Designing a minibinder against carbon monoxide dehydrogenase

How could a small protein cover a greasy surface while accommodating the charges along its edge? That was the problem posed by this site on carbon monoxide dehydrogenase from Bacillota. Valines, leucines and isoleucines lay among glycines on its helices and strands, with lysines and an arginine close by.

The target sequence was: MQLEGTKEFPTNPQETYSLMTDPDVLVTAMPGLKSLKKTSDYQYEAQIEVGVAGIKGQYQGVLEMRDVLPGSGYTLVISGQGPTGFMEASVHVRFEENASEQPGCTMHYRGDAHVGGTVAGVGQRILSGVAKLLINQFFKSLVAQASSIAAQ

The starting binder, 65 residues long with three helices, was: EDEDEENKELMLEVFPDLIEYLSRRSGSKRSRRLLPEAKKKYNKVENGEDYDKYVSFLLFFLLNQ

Modelled complex:
């Protein structure tokens, strides 16, 4: 499953990079993410919890950053495991400074995700649609947090 | 801001497929529990209610398959 897009931020490239790599910001922005604990220089463990109608699921993931150029770009390598399946993703992120008279930056992302186990049986249309919704919710929160910083 | 309309359109595309998936598996206890919730949430999205919290429902559905 290929995923790509762009998002506009009111913060400059360095500020946007700092925001997107701050564990506290990510915990606020990602649905279900409860904690993001650093385990090495470029690796984190994630705890995910989601619930519906009094039923809760808890899942674990690993996030690794590669090829890091602060304020310019990096590669995220993400894996997650649960009782019914797994997910693996590799996402290239880069920040493009806007024109000299326009504040902020344009963030570009491009990546591939693979989903396996019984969860893959829901089909690519559902998986793609939910992935897009999750990505949009995540970046909506990041842009909102960036807007709060820019107003200070 | 245009993202809110894009998200609504995505919800309106995903929920019918989800409802069909759950309906074909109506013999399972999980599907019988989730199907009414999915229909209720789909109806609320159609009526213009705030749907941000429904992303968590979709994530739960995926992770519990």
């Amino acid at each position: 499953m290929q995923l790509e897009g762009t998002k506009e931020f009111p913060t400059n490239p360095q500020e946007t990079y700092s925001l997107m790599t701050d564990p506290d910001v990510l915990v606020t922005a990602m649905p279900g993410l409860k904690s993001l604990k650093k385990t090495s220089d470029y690796q984190y463990e994630a705890q995910i919890e989601v619930g519906v109608a009094g039923i809760k699921g808890q899942y674990q993931g690993v996030l690794e950053m590669r090829d890091v150029l602060p304020g310019s770009g990096y590669t995220l390598v993400i894996s997650g495991q649960g009782p019914t399946g797994f997910m693996e993703a590799s996402v290239h992120v880069r920040f493009e400074e806007n024109a000299s008279e326009q504040p902020g930056c344009t963030m570009h992302y491009r990546g591939d995700a693979h989903v396996g186990g019984t969860v893959a049986g829901v089909g690519q249309r559902i998986l793609s649609g939910v992935a897009k919704l999750l990505i949009n919710q995540f970046f909506k929160s990041l842009v909102a947090q960036a807007s709060s910083i820019a107003a200070q | 801001e245009d993202e809110d309309e894009e998200n609504k359109e995505l919800m309106l595309e995903v929920f019918p497929d989800l409802i069909e998936y759950l309906s074909r598996r109506s013999g399972s206890k999980r599907s019988r529990r989730l199907l009414p919730e999915a229909k209720k949430k789909y109806n609320k999205v159609e009526n213009g209610e705030d749907y941000d919290k429904y992303v968590s429902f979709l994530l739960f559905f995926l992770l519990n398959q």

All structures and binding outcomes here were computed predictions, and none came from an experiment. Each step made one or more replacements in the incumbent, the best binder up to that point.

1. N64→Y was predicted to be neutral, and the starting design stayed. At the end of binder helix 3, the asparagine had hydrogen-bonded to target Y59, whereas the tyrosine lay against target I55. The new nonpolar contact may have roughly paid for the lost polar one.

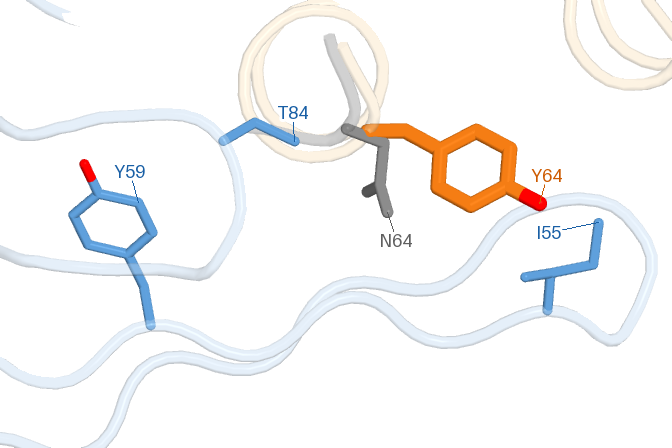
N64→Y is shown with the old side chain in gray, the new one in orange, and target I55, Y59 and T84 in blue. Each close-up shows one of several predicted models, with close polar atoms joined by dashes; only those that persist from model to model count as bonds in the text.

2. With F61→Y, predicted affinity decreased, so the phenylalanine remained. Either ring reached from helix 3 to target V122, but binder Q65 lost its backbone hydrogen bond to target T118. A hydroxyl is costly to strip of water, and it may have been unwelcome on this nonpolar patch.

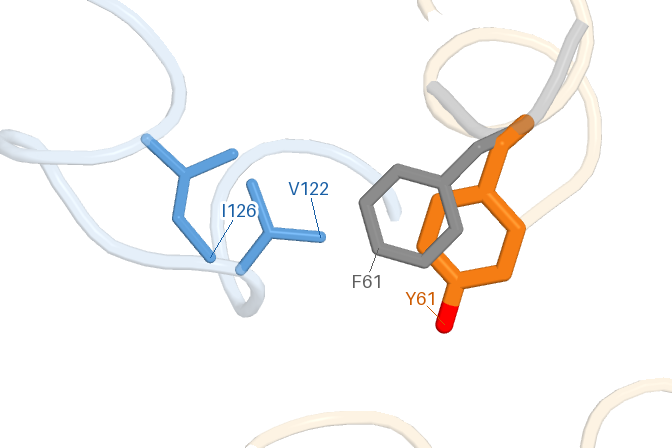
F61→Y is shown beside target V122 and I126.

3. D52→I came out behind in the prediction and was dropped. In the loop before helix 3, the aspartate had formed a salt bridge with target K140. Isoleucine touched target Q137 and K140 but offered no charge, which suggested that the ion pair was worth more than added packing at this edge.

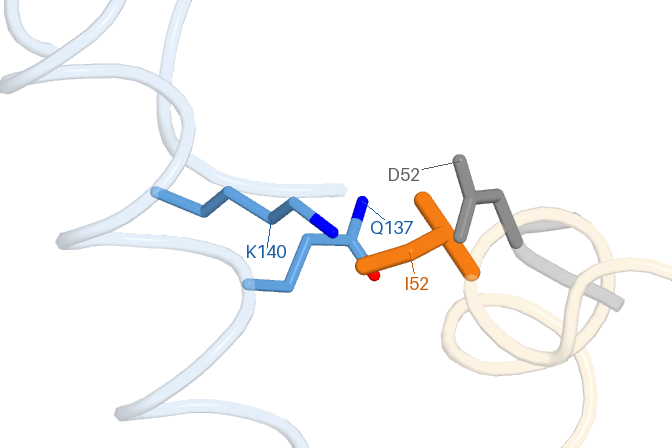
D52→I appears with target Q137 and K140.

4. R33→K left predicted affinity about where it was and was not adopted. From helix 2, both side chains rested on target I55. Each has a long hydrocarbon stem beneath its charge, and that stem was probably what the contact needed.

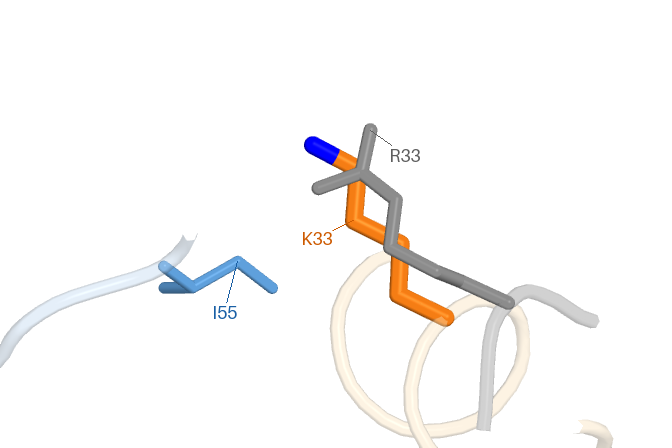
R33→K is drawn next to target I55.

5. M11→V was predicted to be deleterious, and methionine stayed. This helix 1 position met target L133 either way. Nearby contacts shifted, with binder V14 and Y54 gaining target L133, binder N7 losing it, and binder L62 leaving target L127. That exchange gave no clear explanation, though valine's shorter reach and lower helix propensity may have mattered.

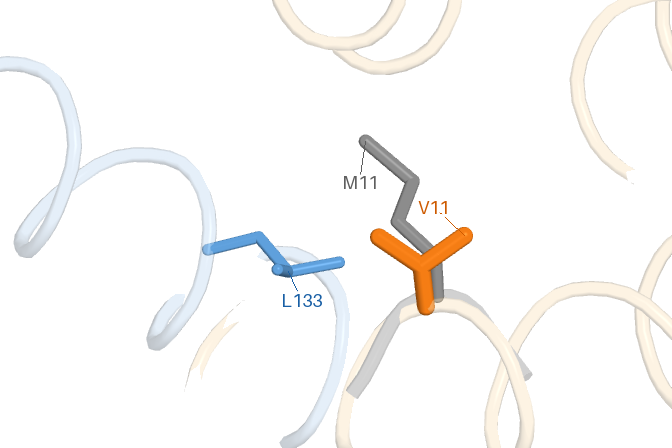
M11→V is shown with target L133.

6. L18→M came out ahead in the prediction and became the incumbent. On helix 1, both leucine and methionine only grazed target I126, so direct contact did not explain the gain. Elsewhere, binder R33 gained a hydrogen bond to the backbone of target A53, binder Y51 reached target L133, and binder L63 met target G57. The flexible methionine may have let the helices settle differently.

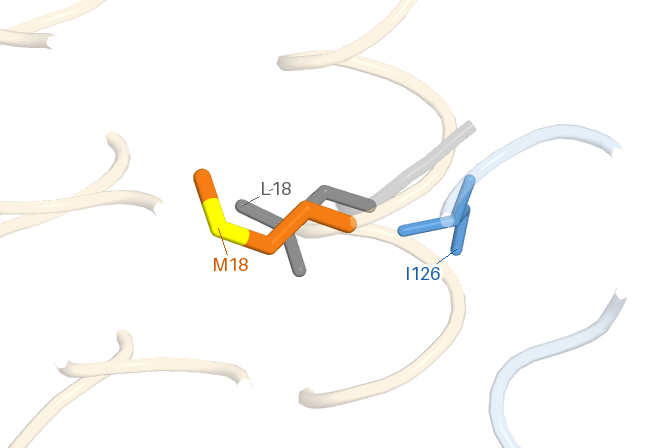
L18→M appears near target I126.

7. L63→I made no appreciable difference to predicted affinity, and leucine was retained. Late in helix 3, isoleucine preserved the packing against target G57 and Y59 and the backbone hydrogen bond to target T84, while adding target Q58. The strand seemed to accept either branching pattern.

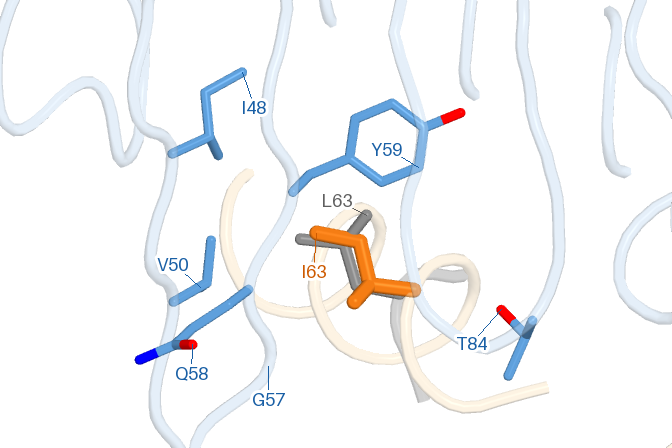
L63→I is shown among target I48, V50, G57, Q58, Y59 and T84.

8. N7→L/M11→Y/D17→K/L59→Q lowered predicted affinity and was set aside. On helix 1, L7 gave up the hydrogen bond to target N136, and Y11 stayed on target L133. Binder K17 put a positive charge where aspartate had paired with target R125, although binder E13 took up a salt bridge there. On helix 3, the polar Q59 kept target L134 but lost target V50. Any of these replacements could have contributed.

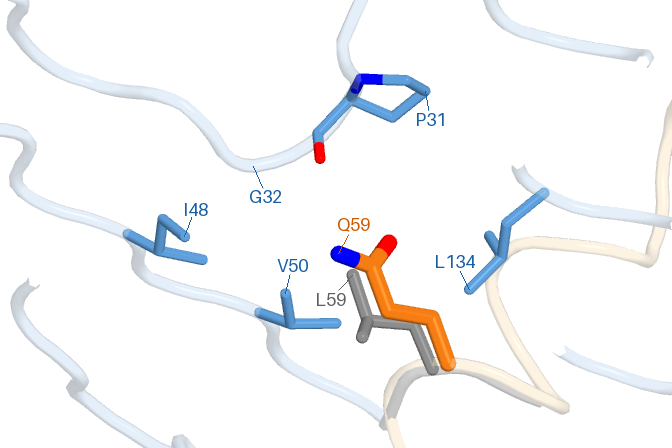
L59→Q is drawn with target P31, G32, I48, V50 and L134.

9. L10→Y/D17→Q/R33→V/S56→M fell far behind in the prediction and was discarded. On helix 1, Y10 no longer touched target G129, and Q17 lacked the salt bridge to target R125. Binder V33 lost the arginine's contacts with target A53 and I55. From helix 3, M56 spread over target P31, G32 and V50, while binder L59 left target L134. The added packing apparently could not offset the losses.

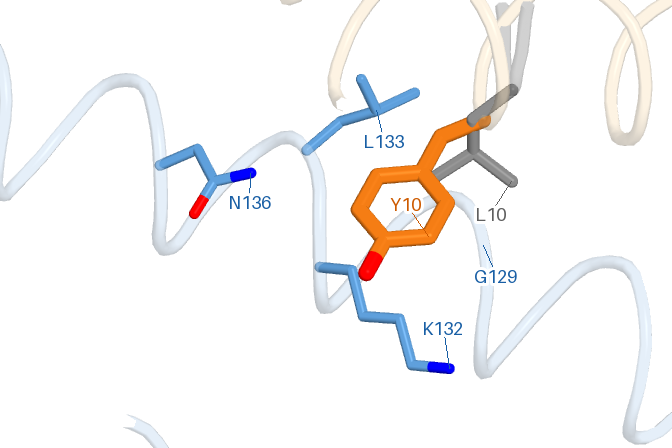
L10→Y is shown beside target G129, K132, L133 and N136.

10. F57→Y came out about level in the prediction, leaving the incumbent in place. Both rings leaned from helix 3 onto target V52. The hydroxyl seemed better tolerated here than at binder position 61, perhaps because it could stay in water.

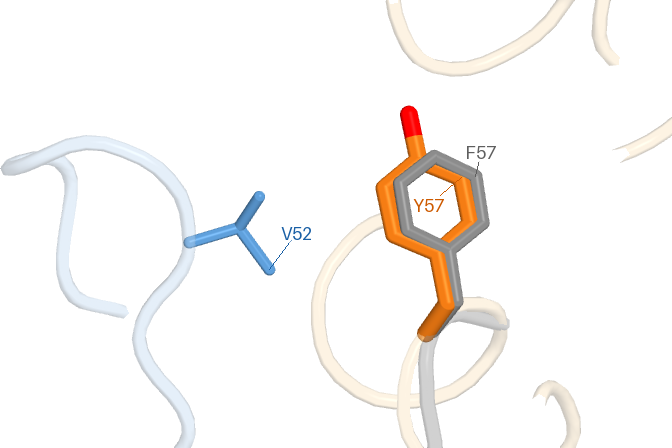
F57→Y appears with target V52.

11. N7→F/M18→Q/V55→A/L63→E was predicted to be strongly deleterious and was rejected. The variant could not be placed reliably on the target, so its contacts were unknown. In the incumbent, N7 had hydrogen-bonded to target N136, V55 had touched target L134 and Q137, and L63 had covered target G57 and Y59. Shrinking or charging those helix 3 side chains was plausibly costly, but no single cause could be identified.

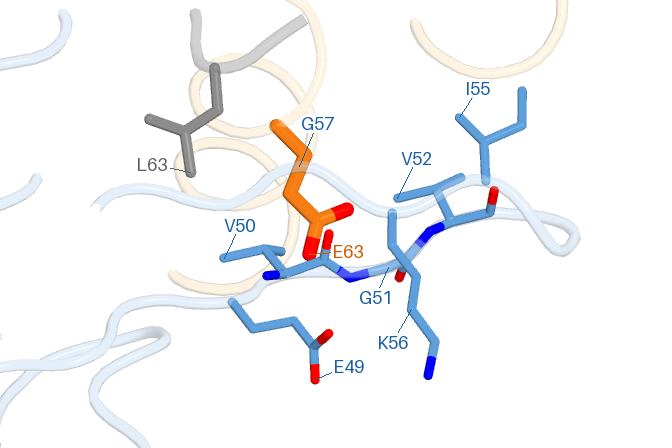
L63→E is shown with the variant laid onto the earlier design's pose, near target V50, V52, I55, K56 and G57.

12. After N7→Y/L10→Y/D17→V/D52→Y, predicted affinity decreased sharply, and the incumbent stood. Binder Y7 lay against target L133 and N136 without the former hydrogen bond, and binder Y10 again missed target G129. Replacing the aspartates removed the salt bridges to target R125 and K140. The charged edge had lost partners, a likely cost that agreed with step 3.

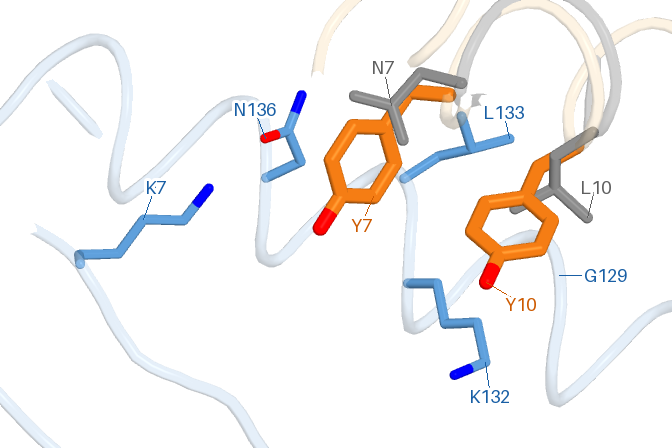
N7→Y/L10→Y is drawn with target K7, G129, K132, L133 and N136.

13. L10→F/D17→A/L59→M/L63→M came out far behind in the prediction and was not kept. The methionines widened the footprint of helix 3, with M59 adding target P31 and M63 adding target I48, V50 and Q58. On helix 1, however, F10 lost target G129 and A17 lost the salt bridge to target R125. Those losses echoed steps 9 and 12, though the methionines could also have shared the blame.

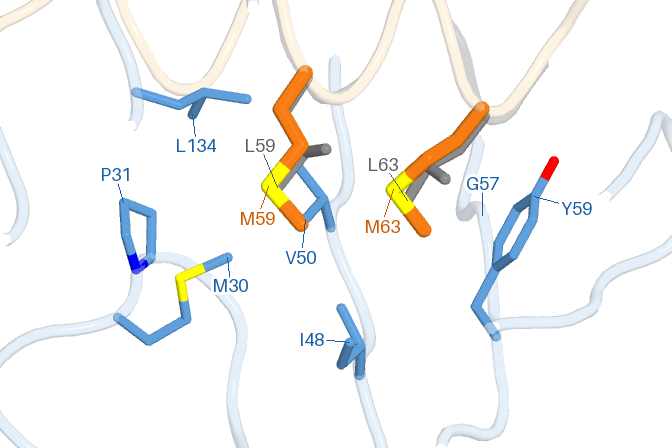
L59→M/L63→M is shown among target P31, I48, V50, G57, Y59 and L134.

14. R33→H was predicted to be neutral, so arginine stayed. Histidine still lay against target I55 but made no hydrogen bond to the backbone of target A53. That bond therefore seemed to matter little, and it was unlikely to explain step 6 alone.

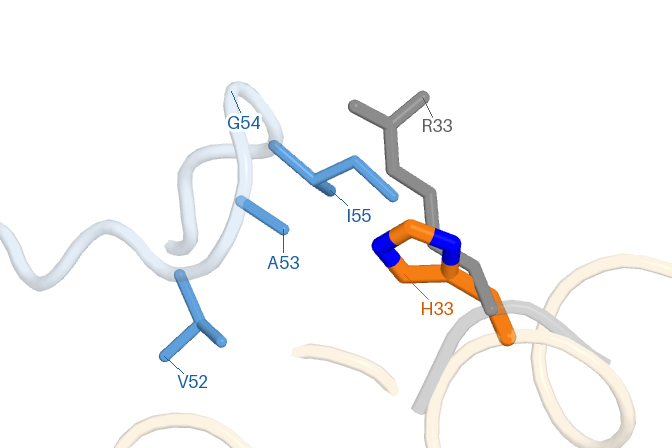
R33→H appears beside target V52, A53, G54 and I55.

15. With P36→A/V55→Y/F57→Y/F60→V, predicted affinity increased, and all four replacements entered the incumbent. On helix 3, Y55 kept target L134 and Q137 and extended to target M30 and P31. The smaller binder V60 still covered target V50, G51, V52 and I55, giving up target K56, while binder Y57 only brushed target V52. Binder position 36 had no lasting contact before or after, but removing a proline may have steadied helix 2. Credit could not be divided, although F57→Y alone had been neutral.

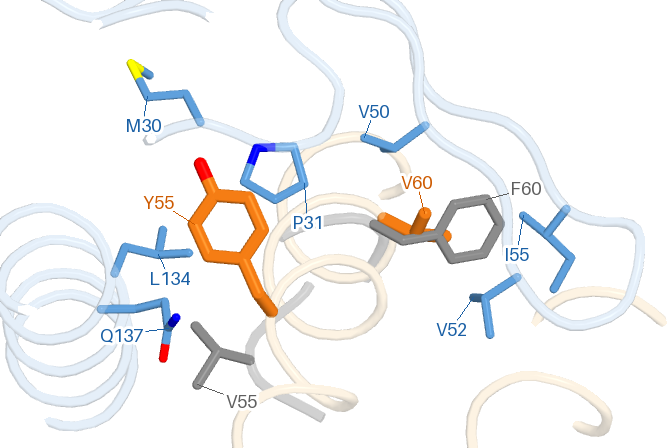
V55→Y/F60→V is shown with target M30, P31, V50, V52, I55, L134 and Q137.

16. E1→S was predicted to be beneficial and was carried forward. Neither residue at the binder's amino terminus made a persistent contact with the target. Binder Y54 gained packing against target L133, but the contacts did not reveal how this followed from the replacement.

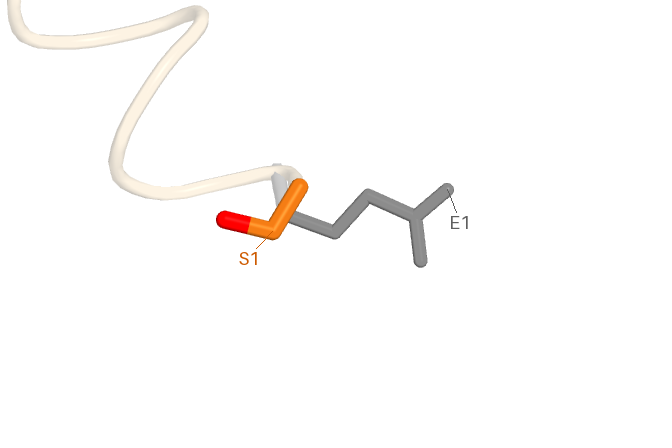
E1→S is shown with no target residue close enough to be drawn.

17. D17→N/E37→D/Y55→R/L62→F brought a large decrease in predicted affinity and was dropped. Binder N17 lost the salt bridge to target R125, and the shorter D37 on helix 2 no longer reached target V52 and A53. Binder R55 hydrogen-bonded to target Q137, but it left target L134 and put positive charge near target K140. On helix 3, F62 moved from target V119 toward V122 and I126 and lost the backbone hydrogen bond to target T84. Both charge and shape may have suffered.

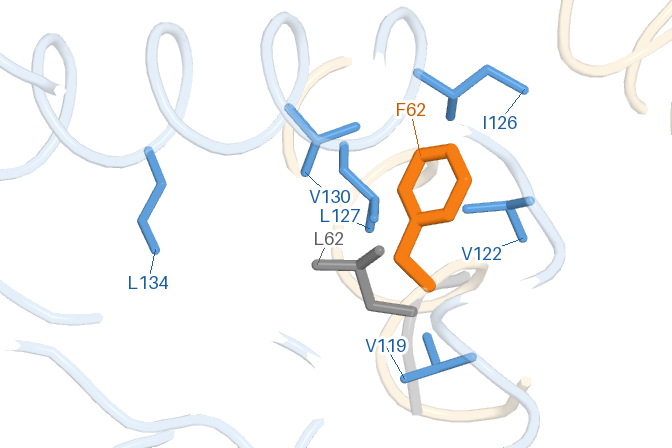
L62→F is drawn among target V119, V122, I126, L127, V130 and L134.

18. Q65→V left predicted affinity essentially unchanged, and glutamine remained. At the binder's carboxyl terminus, valine kept the packing against target V119 and V122 but lost the backbone hydrogen bond to target T118, while binder N64 gained target I55. That terminal bond appeared to be dispensable.

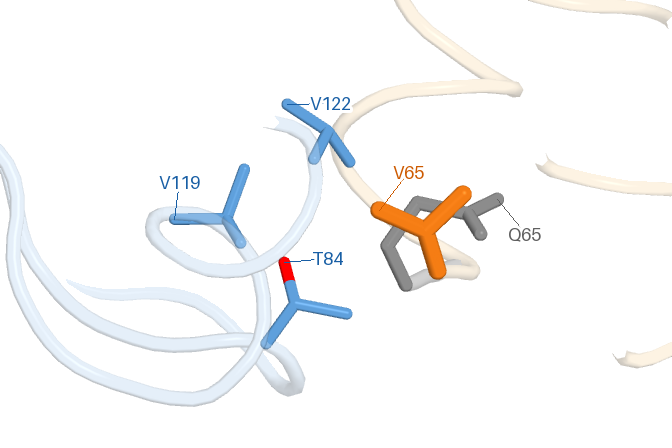
Q65→V appears with target T84, V119 and V122.

The best design was the incumbent from step 16, which carried E1→S/L18→M/P36→A/V55→Y/F57→Y/F60→V. It came out far ahead of the start in the prediction, and its interface was modelled with confidence.

Its sequence was: SDEDEENKELMLEVFPDMIEYLSRRSGSKRSRRLLAEAKKKYNKVENGEDYDKYYSYLLVFLLNQ

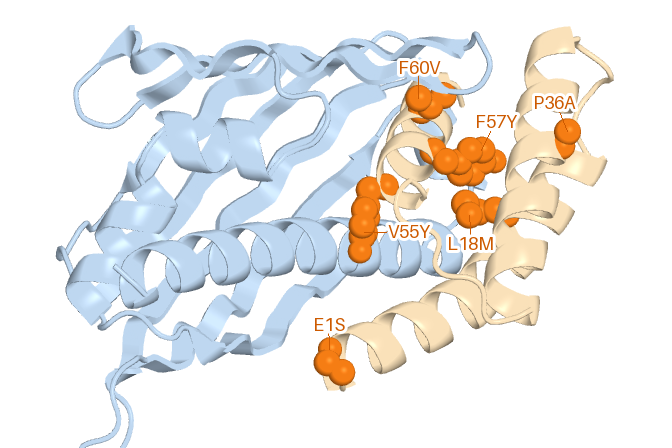
The whole final complex is shown with the target in pale blue, the binder in pale orange, and the side chains that differ from the start as orange spheres.

What, then, did this target want? The predictions favored a largely nonpolar face on binder helix 3. Its Y55, L58 and L59 gathered around target L134, its V60 and L63 lay along the target's V50 to Y59 stretch, and its F61 and L62 covered target V119, V122, I126 and V130. Helix 1 added L10, M11 and V14 against target L133. At the edge, the favored designs paired binder E3, D4 and D17 with target K7, K140 and R125, respectively, kept binder D52 acidic, and offered binder N7 to target N136. Binder M18 and S1 were also favored, despite little or no direct contact.

Some binder positions allowed latitude, with lysine or histidine at 33, either tested ring at 57, and isoleucine at 63. The predictions argued against tyrosine at 61, valine at 11 and isoleucine at 52, each tried alone. They also disfavored every design that removed the acid at 17, put an aromatic ring at 10, or brought glutamine to 59 or a charge to 55 or 63, although those warnings rested only on combined replacements.